Mutational analysis of a nanobody designed against an acyl carrier protein

A phenylalanine on a helix is the most distinctive residue of this site on the acyl carrier protein of Burkholderia ubonensis, where it lies among nonpolar side chains and aspartates. The binder is a 113-residue nanobody (VHH), numbered sequentially along its chain rather than by an antibody scheme. All structures and all effects on binding come from computed models of the complex, not from measurement.

Target sequence: MVATLVRDLLVRFLKIDAGAVSDERPFFDLGMDSVSAVEFSDQLDACFALDLHVDTIFDYPSVASLTGYLLERLAAARAPHEPAGAAGQADAALPIDELSALLRQEMGDD

Starting nanobody: DVQLQASGGGSVQAGGSLRLSCVASQNIDSFNNMGWYRQVPGSQRERVALINGNFLWYAGSVEGRFTISRDNAKNSIYLQMNNLKPEDSAVYYCRASRPPVYWGQGTQVTVSS

Backbone model:
């Protein structure tokens, strides 16, 4: 789920075939450079609001490693002060499919 | 357990140069990312330069003046700091990330006008 969003963003920013992306392949072997790493981290932070920066991409340079980190951070962000509520949480934060659909809508507008 | 020892700080006049060194207690090939961060008292630690294999990143305020490098045989990274400005005065920290993240002790850099 998170991995699908990460792959979709990666394909968009690197303009590569989705079949070229495997979970273990380093982003920098896919053609990411320092400029695209900054842009990718900015877009990830816009999606997840986890204070993500370019060092996140350098620290976790594959779909598998980045997804694991994001899941860990999302679990920590939902700990004791944000119980499941109907209005704010059940809508956007939980359904990764809805986040992926919103991202695809923005990609389609281009 | 990973230990990082940063050195090479000191006092210089504006326009001067310093070279920082960071020696790791383990083989640096095992880290995804290494880098230099700096902090002025009362401010957040800021990213200065990062290295992941052959891929480099620099903060805009230091690009063209600072160069990060690594020497795997010496388990070290370096920061060559040229054309130093008073705004570069800070405690400089070495950071390595496998993950997890490891920090070195800081080394003070002071640039006077």
């Amino acid at each position: 789920m998170v991995a699908t969003l990460v792959r979709d963003l990666l394909v968009r920013f690197l303009k590569i075939d989705a079949g070229a992306v495997s979970d273990e392949r380093p982003f920098f072997d896919l053609g990411m450079d320092s400029v695209s790493a900054v842009e990718f981290s900015d877009q990830l932070d816009a999606c997840f609001a986890l204070d993500l920066h370019v060092d996140t991409i350098f620290d976790y340079p594959s779909v598998a490693s980045l997804t694991g980190y994001l899941l860990e951070r999302l679990a920590a962000a939902r700990a004791p002060h944000e119980p499941a509520g109907a209005a704010g949480q059940a809508d956007a934060a939980l359904p990764i499919d809805e986040l992926s659909a919103l991202l695809r809508q923005e990609m389609g507008d281009d | 357990d990973v230990q990082l020892q940063a050195s090479g700080g000191g006092s210089v006049q504006a326009g001067g140069s310093l070279r920082l060194s960071c020696v790791a207690s383990q083989n640096i090939d095992s880290f995804n990312n290494m880098g230099w961060y700096r902090q002025v008292p009362g401010s957040q630690r800021e990213r200065v330069a990062l290295i992941n294999g052959n891929f480099l990143w620099y903060a805009g305020s230091v690009e063209g003046r600072f160069t990060i490098s690594r020497d795997n045989a010496k388990n070290s990274i370096y920061l060559q700091m040229n054309n130093l400005k008073p705004e570069d005065s800070a405690v400089y920290y070495c950071r390595a990330s496998r993950p997890p993240v490891y920090w070195g002790q800081g080394t003070q850099v002071t640039v006077s006008s």

That phenylalanine, target F58, initially contacts binder N33 in CDR1 and L50, N52 and W57 in CDR2. Target D59 forms hydrogen bonds with binder N32, N33 and S97 and a salt bridge with R95. Target D55 is engaged by Y37 and R47 of the binder framework. Each step mutates the best design so far, called the parent, and is compared with it.

Step 1. L56V in CDR2 is predicted to be beneficial, and the variant becomes the parent. Binder L56 makes a backbone hydrogen bond to target S34, whereas the smaller, beta-branched valine only grazes target S34 and F58. These contacts do not explain the gain.

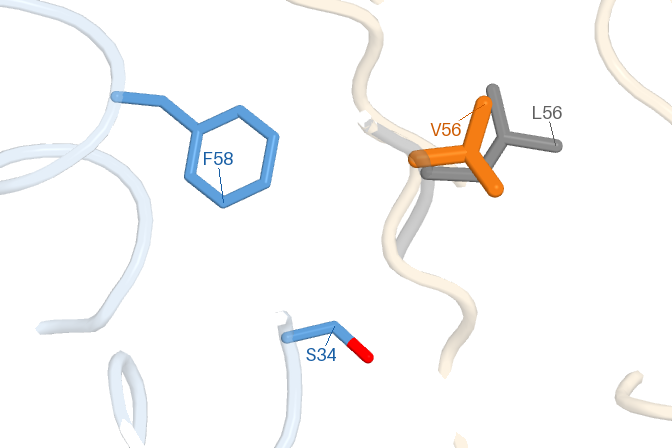
L56V beside target S34 and F58, with the old side chain in gray, the new one in orange and target residues in blue. In every panel, a dashed line is a polar contact in that particular model; only those that persist from model to model count as bonds in the text.

Step 2. N33Y in CDR1 is predicted to be strongly deleterious. The asparagine rests against target F58 and D59 and hydrogen-bonds to D59, while the variant has no reliable modelled placement on the target. A tyrosine ring may be too large for this space. The parent is retained.

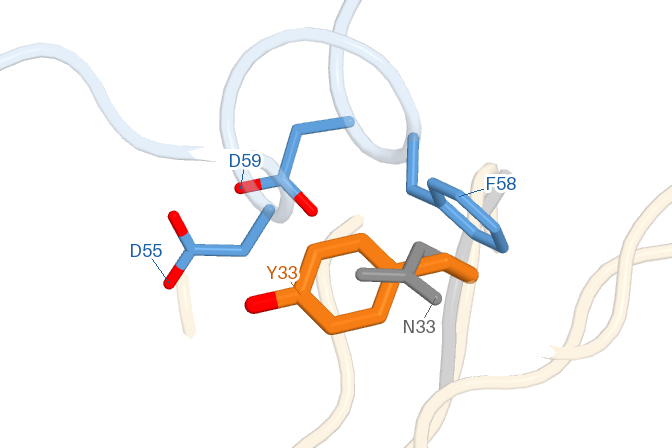
N33Y superimposed on the parent's pose, with target D55, F58 and D59.

Step 3. For W57A in CDR2, the prediction is a large deleterious effect, so the tryptophan stays. Its ring system covers target V54 and F58, and with alanine no dependable complex emerges. A methyl group probably leaves too much of this hydrophobic patch uncovered.

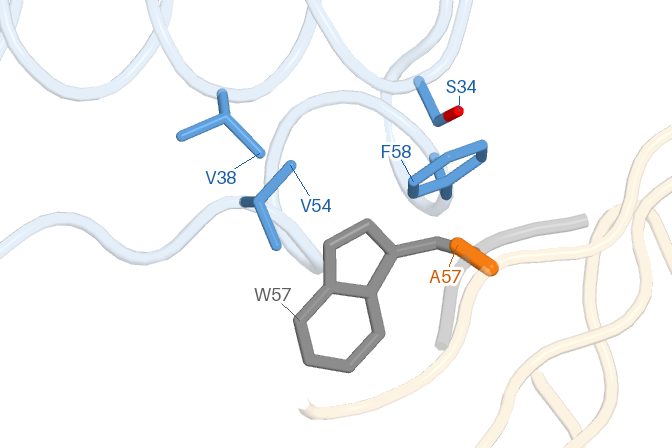
W57A with target S34, V38, V54 and F58.

Step 4. The CDR2 mutation N52F is predicted to be highly deleterious and is discarded. In the parent, binder N52 contacts target F28 and F58 and hydrogen-bonds to the F58 backbone. The variant's binding mode is uncertain. Although the neighbours are aromatic, phenylalanine cannot supply that hydrogen bond and may crowd them.

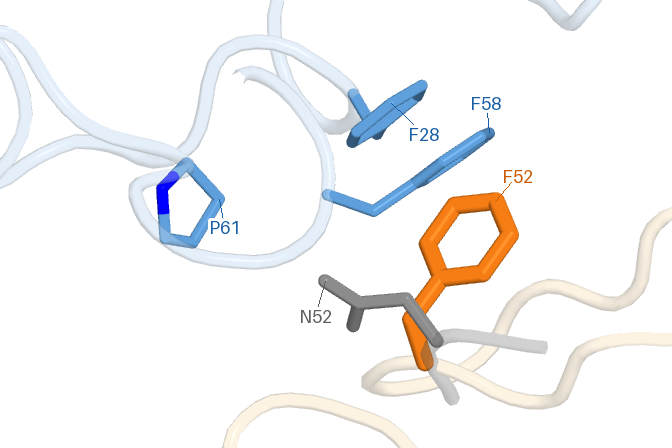
N52F with target F28, F58 and P61.

Step 5. A strongly deleterious effect is predicted for L50D in CDR2. The leucine lies against target V54, D55 and F58, and the variant cannot be placed with confidence. Aspartate would remove nonpolar surface and bring a negative charge next to target D55, both plausible costs. Leucine is kept.

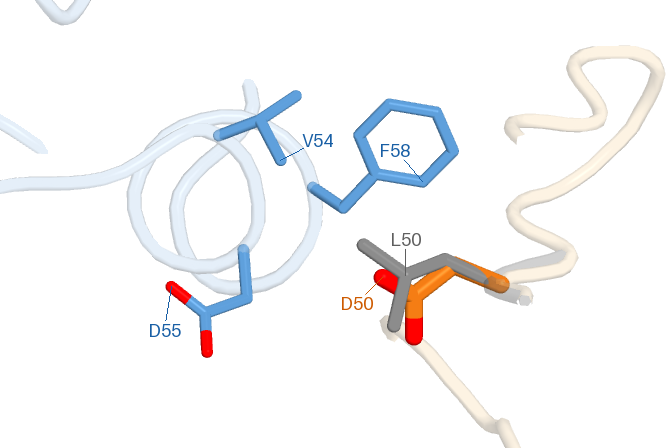
L50D overlaid on the parent's pose, with target V54, D55 and F58.

Step 6. L50K is also predicted to be strongly deleterious, leaving the parent unchanged. Lysine could in principle pair with target D55, yet no well-defined complex results. Since both charges fare badly, the leucine's hydrophobic contact with target V54 and F58 appears to be what this position needs.

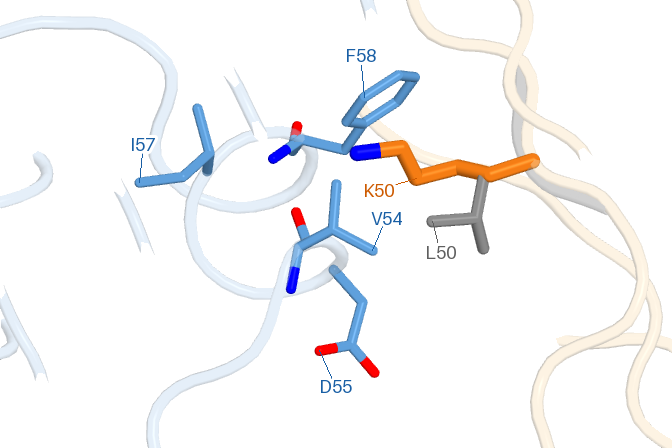
L50K overlaid on the parent's pose, with target V54, D55, I57 and F58.

Step 7. N52G in CDR2 and S97V in CDR3 are together predicted to be highly deleterious, and neither is kept. Glycine makes no stable target contact, giving up the packing against target F28 and F58 and the bond to the F58 backbone. Valine still touches target D59 but lacks the serine hydroxyl that bonds to it. Elsewhere, binder N33 gains a hydrogen bond to the target F58 backbone but stops packing against D59, binder F55 reaches target F58, and binder L50 loses target V54. The new contacts apparently fail to compensate, although the cost cannot be divided between the mutations.

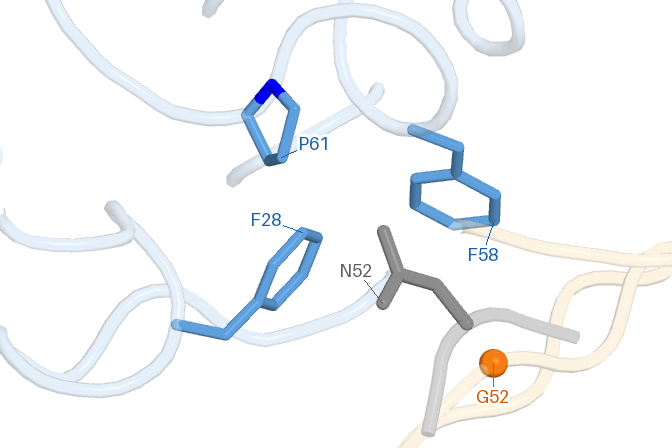
N52G with target F28, F58 and P61.

Step 8. Combining W57I in CDR2 with S97Y in CDR3 is predicted to be strongly deleterious. Isoleucine offers target V54 and F58 less surface than tryptophan, and tyrosine puts a bulky ring where serine bonds to target D59. Either could be responsible, as the variant has no trustworthy pose to inspect. The parent stands.

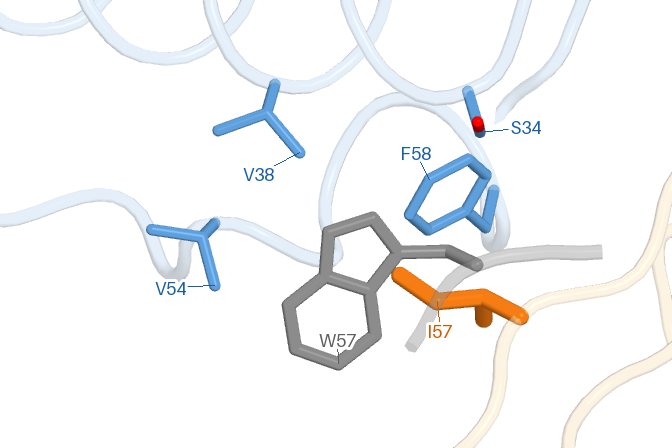
W57I with target S34, V38, V54 and F58.

Step 9. The CDR3 pair R95Y and P99I has a large deleterious effect in the prediction and is dropped. In the parent, binder R95 forms a salt bridge with target D59, and binder P99 sits against target Y60. The variant's placement is unresolved. Loss of the charge pair is a likely cause, but replacing proline may also loosen the loop.

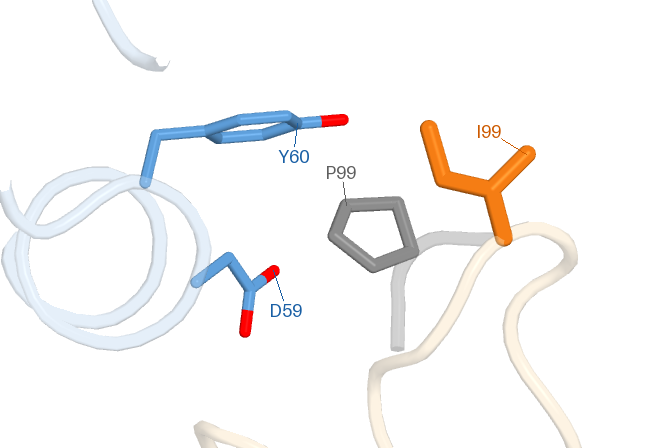
P99I superimposed on the parent's pose, with target D59 and Y60.

Step 10. N33D is predicted to be severely deleterious and is not carried forward. Aspartate is about the size of asparagine, but it replaces the amide that bonds to target D59 with a carboxylate. No reliable complex is obtained, which is consistent with repulsion between neighbouring acids. Size alone therefore seems insufficient to describe what binder position 33 requires.

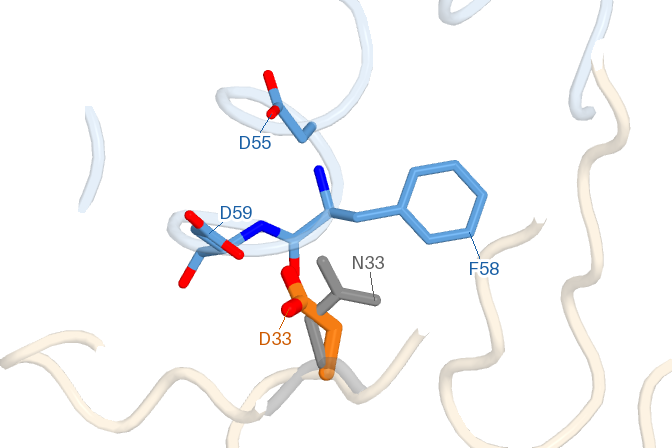
N33D placed on the parent's pose, with target D55, F58 and D59.

Step 11. The CDR2 pair F55V and W57Y is predicted to be beneficial, and both mutations join L56V in the parent. Binder F55 contacts only target F28, whereas valine contacts target F28, D33, S34 and F58. Binder Y57 preserves the tryptophan's contacts with target V54 and F58 and adds V38. The smaller side chains may let the loop settle closer while keeping a ring on the hydrophobic patch. Neither mutation is tested alone, so the credit belongs to the pair.

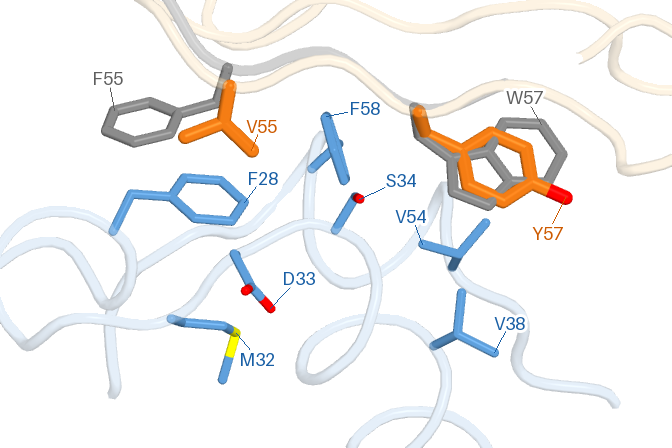
F55V and W57Y with target F28, M32, D33, S34, V38, V54 and F58.

Step 12. With L50P and S97N, the predicted outcome is strongly deleterious, and the parent is unchanged. No convincing binding mode is found. Proline could distort the binder strand and shorten the reach toward target V54, D55 and F58, while asparagine may not reproduce the geometry of the serine's bond to target D59.

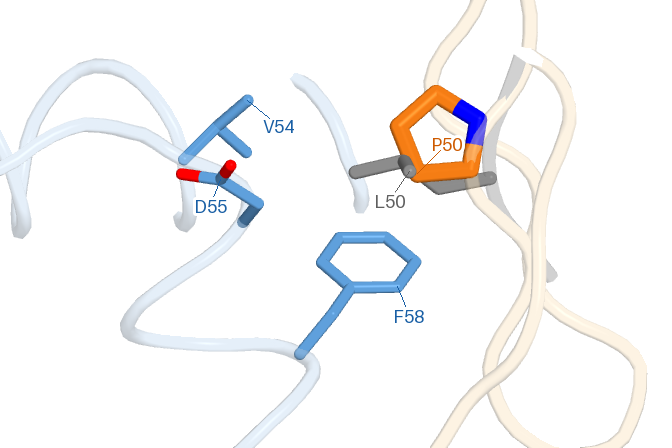
L50P overlaid on the parent's pose, with target V54, D55 and F58.

Step 13. N33I together with V55L is predicted to be highly deleterious, and both are set aside. Isoleucine has no side-chain donor for target D59. Leucine is longer than valine and may fit less well among target F28, D33, S34 and F58. The variant cannot be positioned reliably, and the two effects are not separated.

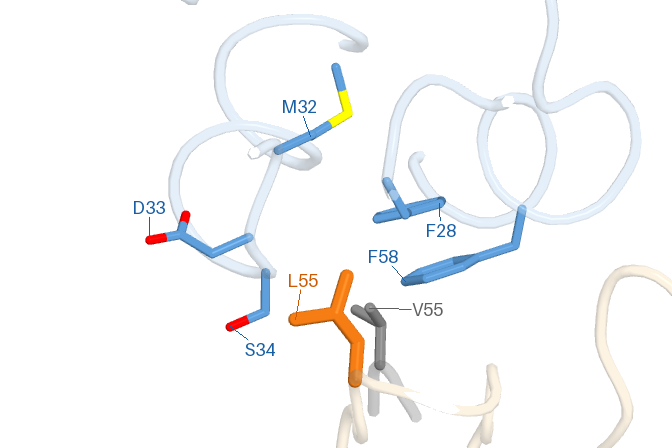
V55L with target F28, M32, D33, S34 and F58.

Step 14. A large deleterious effect is predicted for N33R in CDR1 with V101H in CDR3. Binder N33 lies against target F58 and bonds to D59, which binder V101 only brushes. The variant yields no credible complex. Arginine complements the acidic surface in charge but may be too long for this position, and a contribution from the histidine cannot be excluded. Neither is adopted.

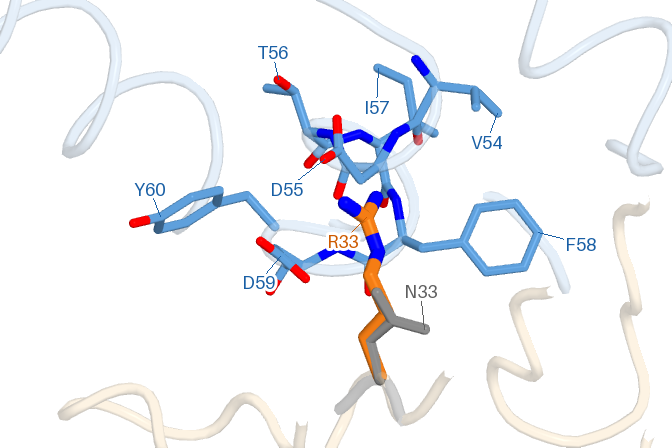
N33R superimposed on the parent's pose, with target residues V54 through Y60.

Step 15. N32Q in CDR1 and Y57H in CDR2 are jointly predicted to be strongly deleterious, so the parent remains. Binder N32 bonds to the backbone of target D59 and touches P61, while binder Y57 covers target V38, V54 and F58. The variant's contacts are indeterminate. The longer glutamine may misplace its amide, and histidine may be too small and polar for the patch.

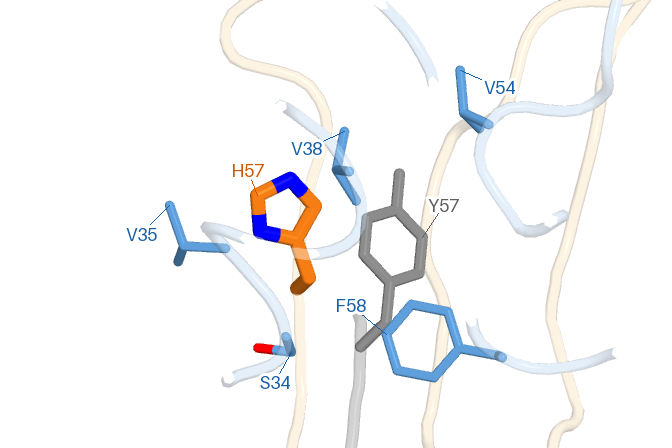
Y57H with target S34, V35, V38, V54 and F58.

Step 16. Pairing L50D with R95Q is predicted to be severely deleterious, and the pair is rejected. The mutations remove the leucine that meets target V54, D55 and F58 and the positive charge that pairs with target D59, and no dependable pose remains. L50D alone produces such an outcome in step 5, so this result says little about R95Q.

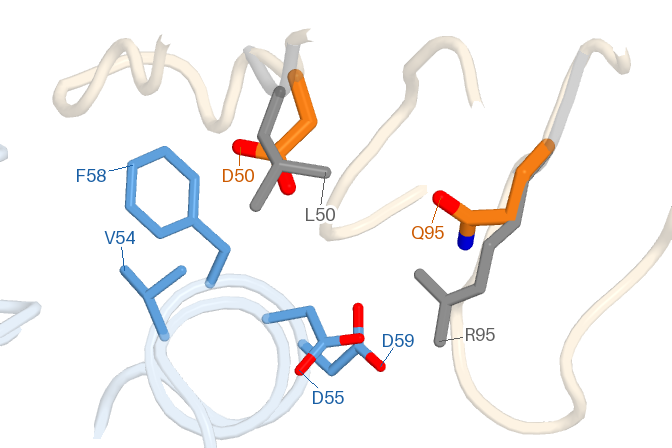
L50D and R95Q placed on the parent's pose, with target V54, D55, F58 and D59.

Step 17. For N33E, the prediction is strongly deleterious, and the parent is retained. The asparagine's contacts with target F58 and D59 give way to an undefined binding mode. As in step 10, an acid next to target D59 is probably repelled, and glutamate also adds length.

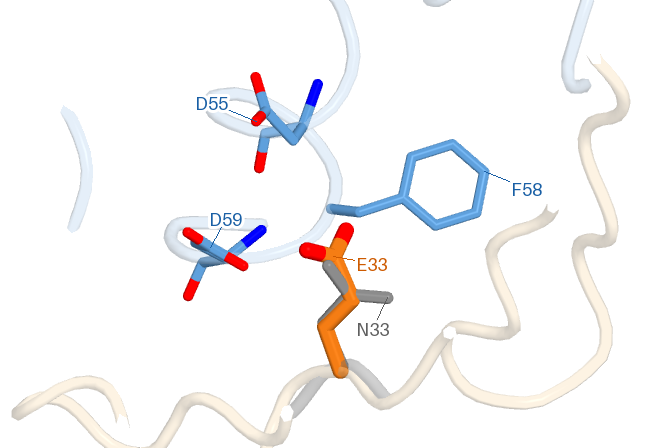
N33E overlaid on the parent's pose, with target D55, F58 and D59.

Step 18. N33S in CDR1 together with V56I in CDR2 is predicted to be beneficial, and both are kept. Serine preserves the contact with target F58 and the hydrogen bond to D59, though it no longer packs against D59. Binder I56 makes a backbone hydrogen bond to target S34, as V56 does in the current parent. Elsewhere, binder R47 gains a hydrogen bond to target H53, and binder P99 gains contact with target D59. A smaller donor at position 33 may allow a closer fit, but its effect is not isolated from that of V56I.

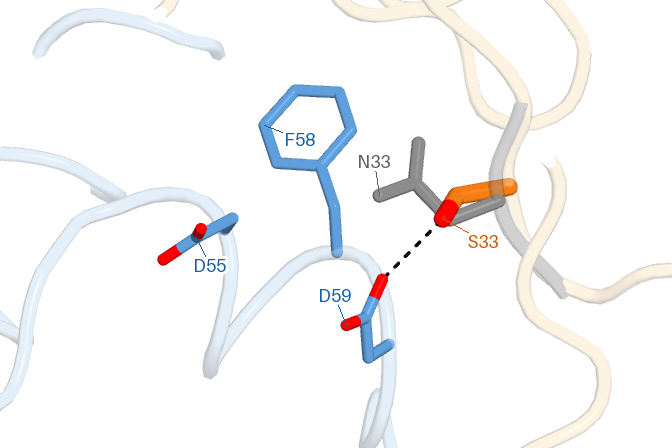
N33S with target D55, F58 and D59.

The best design is the product of step 18, which differs from the start by N33S, F55V, L56I and W57Y. Its predicted binding is far better than that of the starting nanobody, and its interface is modelled with confidence.

Final nanobody: DVQLQASGGGSVQAGGSLRLSCVASQNIDSFNSMGWYRQVPGSQRERVALINGNVIYYAGSVEGRFTISRDNAKNSIYLQMNNLKPEDSAVYYCRASRPPVYWGQGTQVTVSS

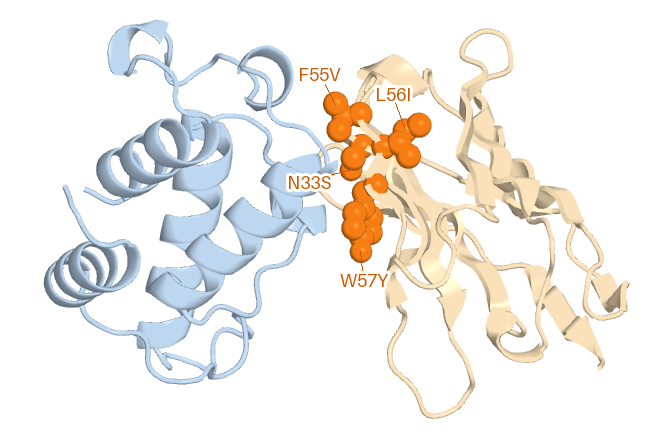
The final complex, with the target in pale blue, the binder in pale orange and side chains that differ from the start as orange spheres.

Against this target, the predictions favor hydrophobic cover for F58 and its neighbours F28, V38 and V54. The binder supplies it with leucine at position 50 and a large aromatic ring at 57, best as tyrosine combined with a compact valine at 55. Binder position 56 bonds to target S34 through the backbone, and the favored designs carry a beta-branched residue there.

Around this patch, the predictions favor hydrogen-bond donors and well-placed positive charges. Target D59 is met by a small, neutral donor at binder position 33, serine or asparagine, along with S97 and R95. Binder N32 and N52 bond to the target backbone. The support for binder N32, R95, S97 and P99 rests on contacts and paired mutations only, while Y37 and R47, which hold target D55, are never varied.

The predictions disfavor bulky or acidic residues at binder position 33, a charge of either sign at 50, phenylalanine at 52 and alanine at 57. They also weigh against combinations that strip target D59 of its polar partners.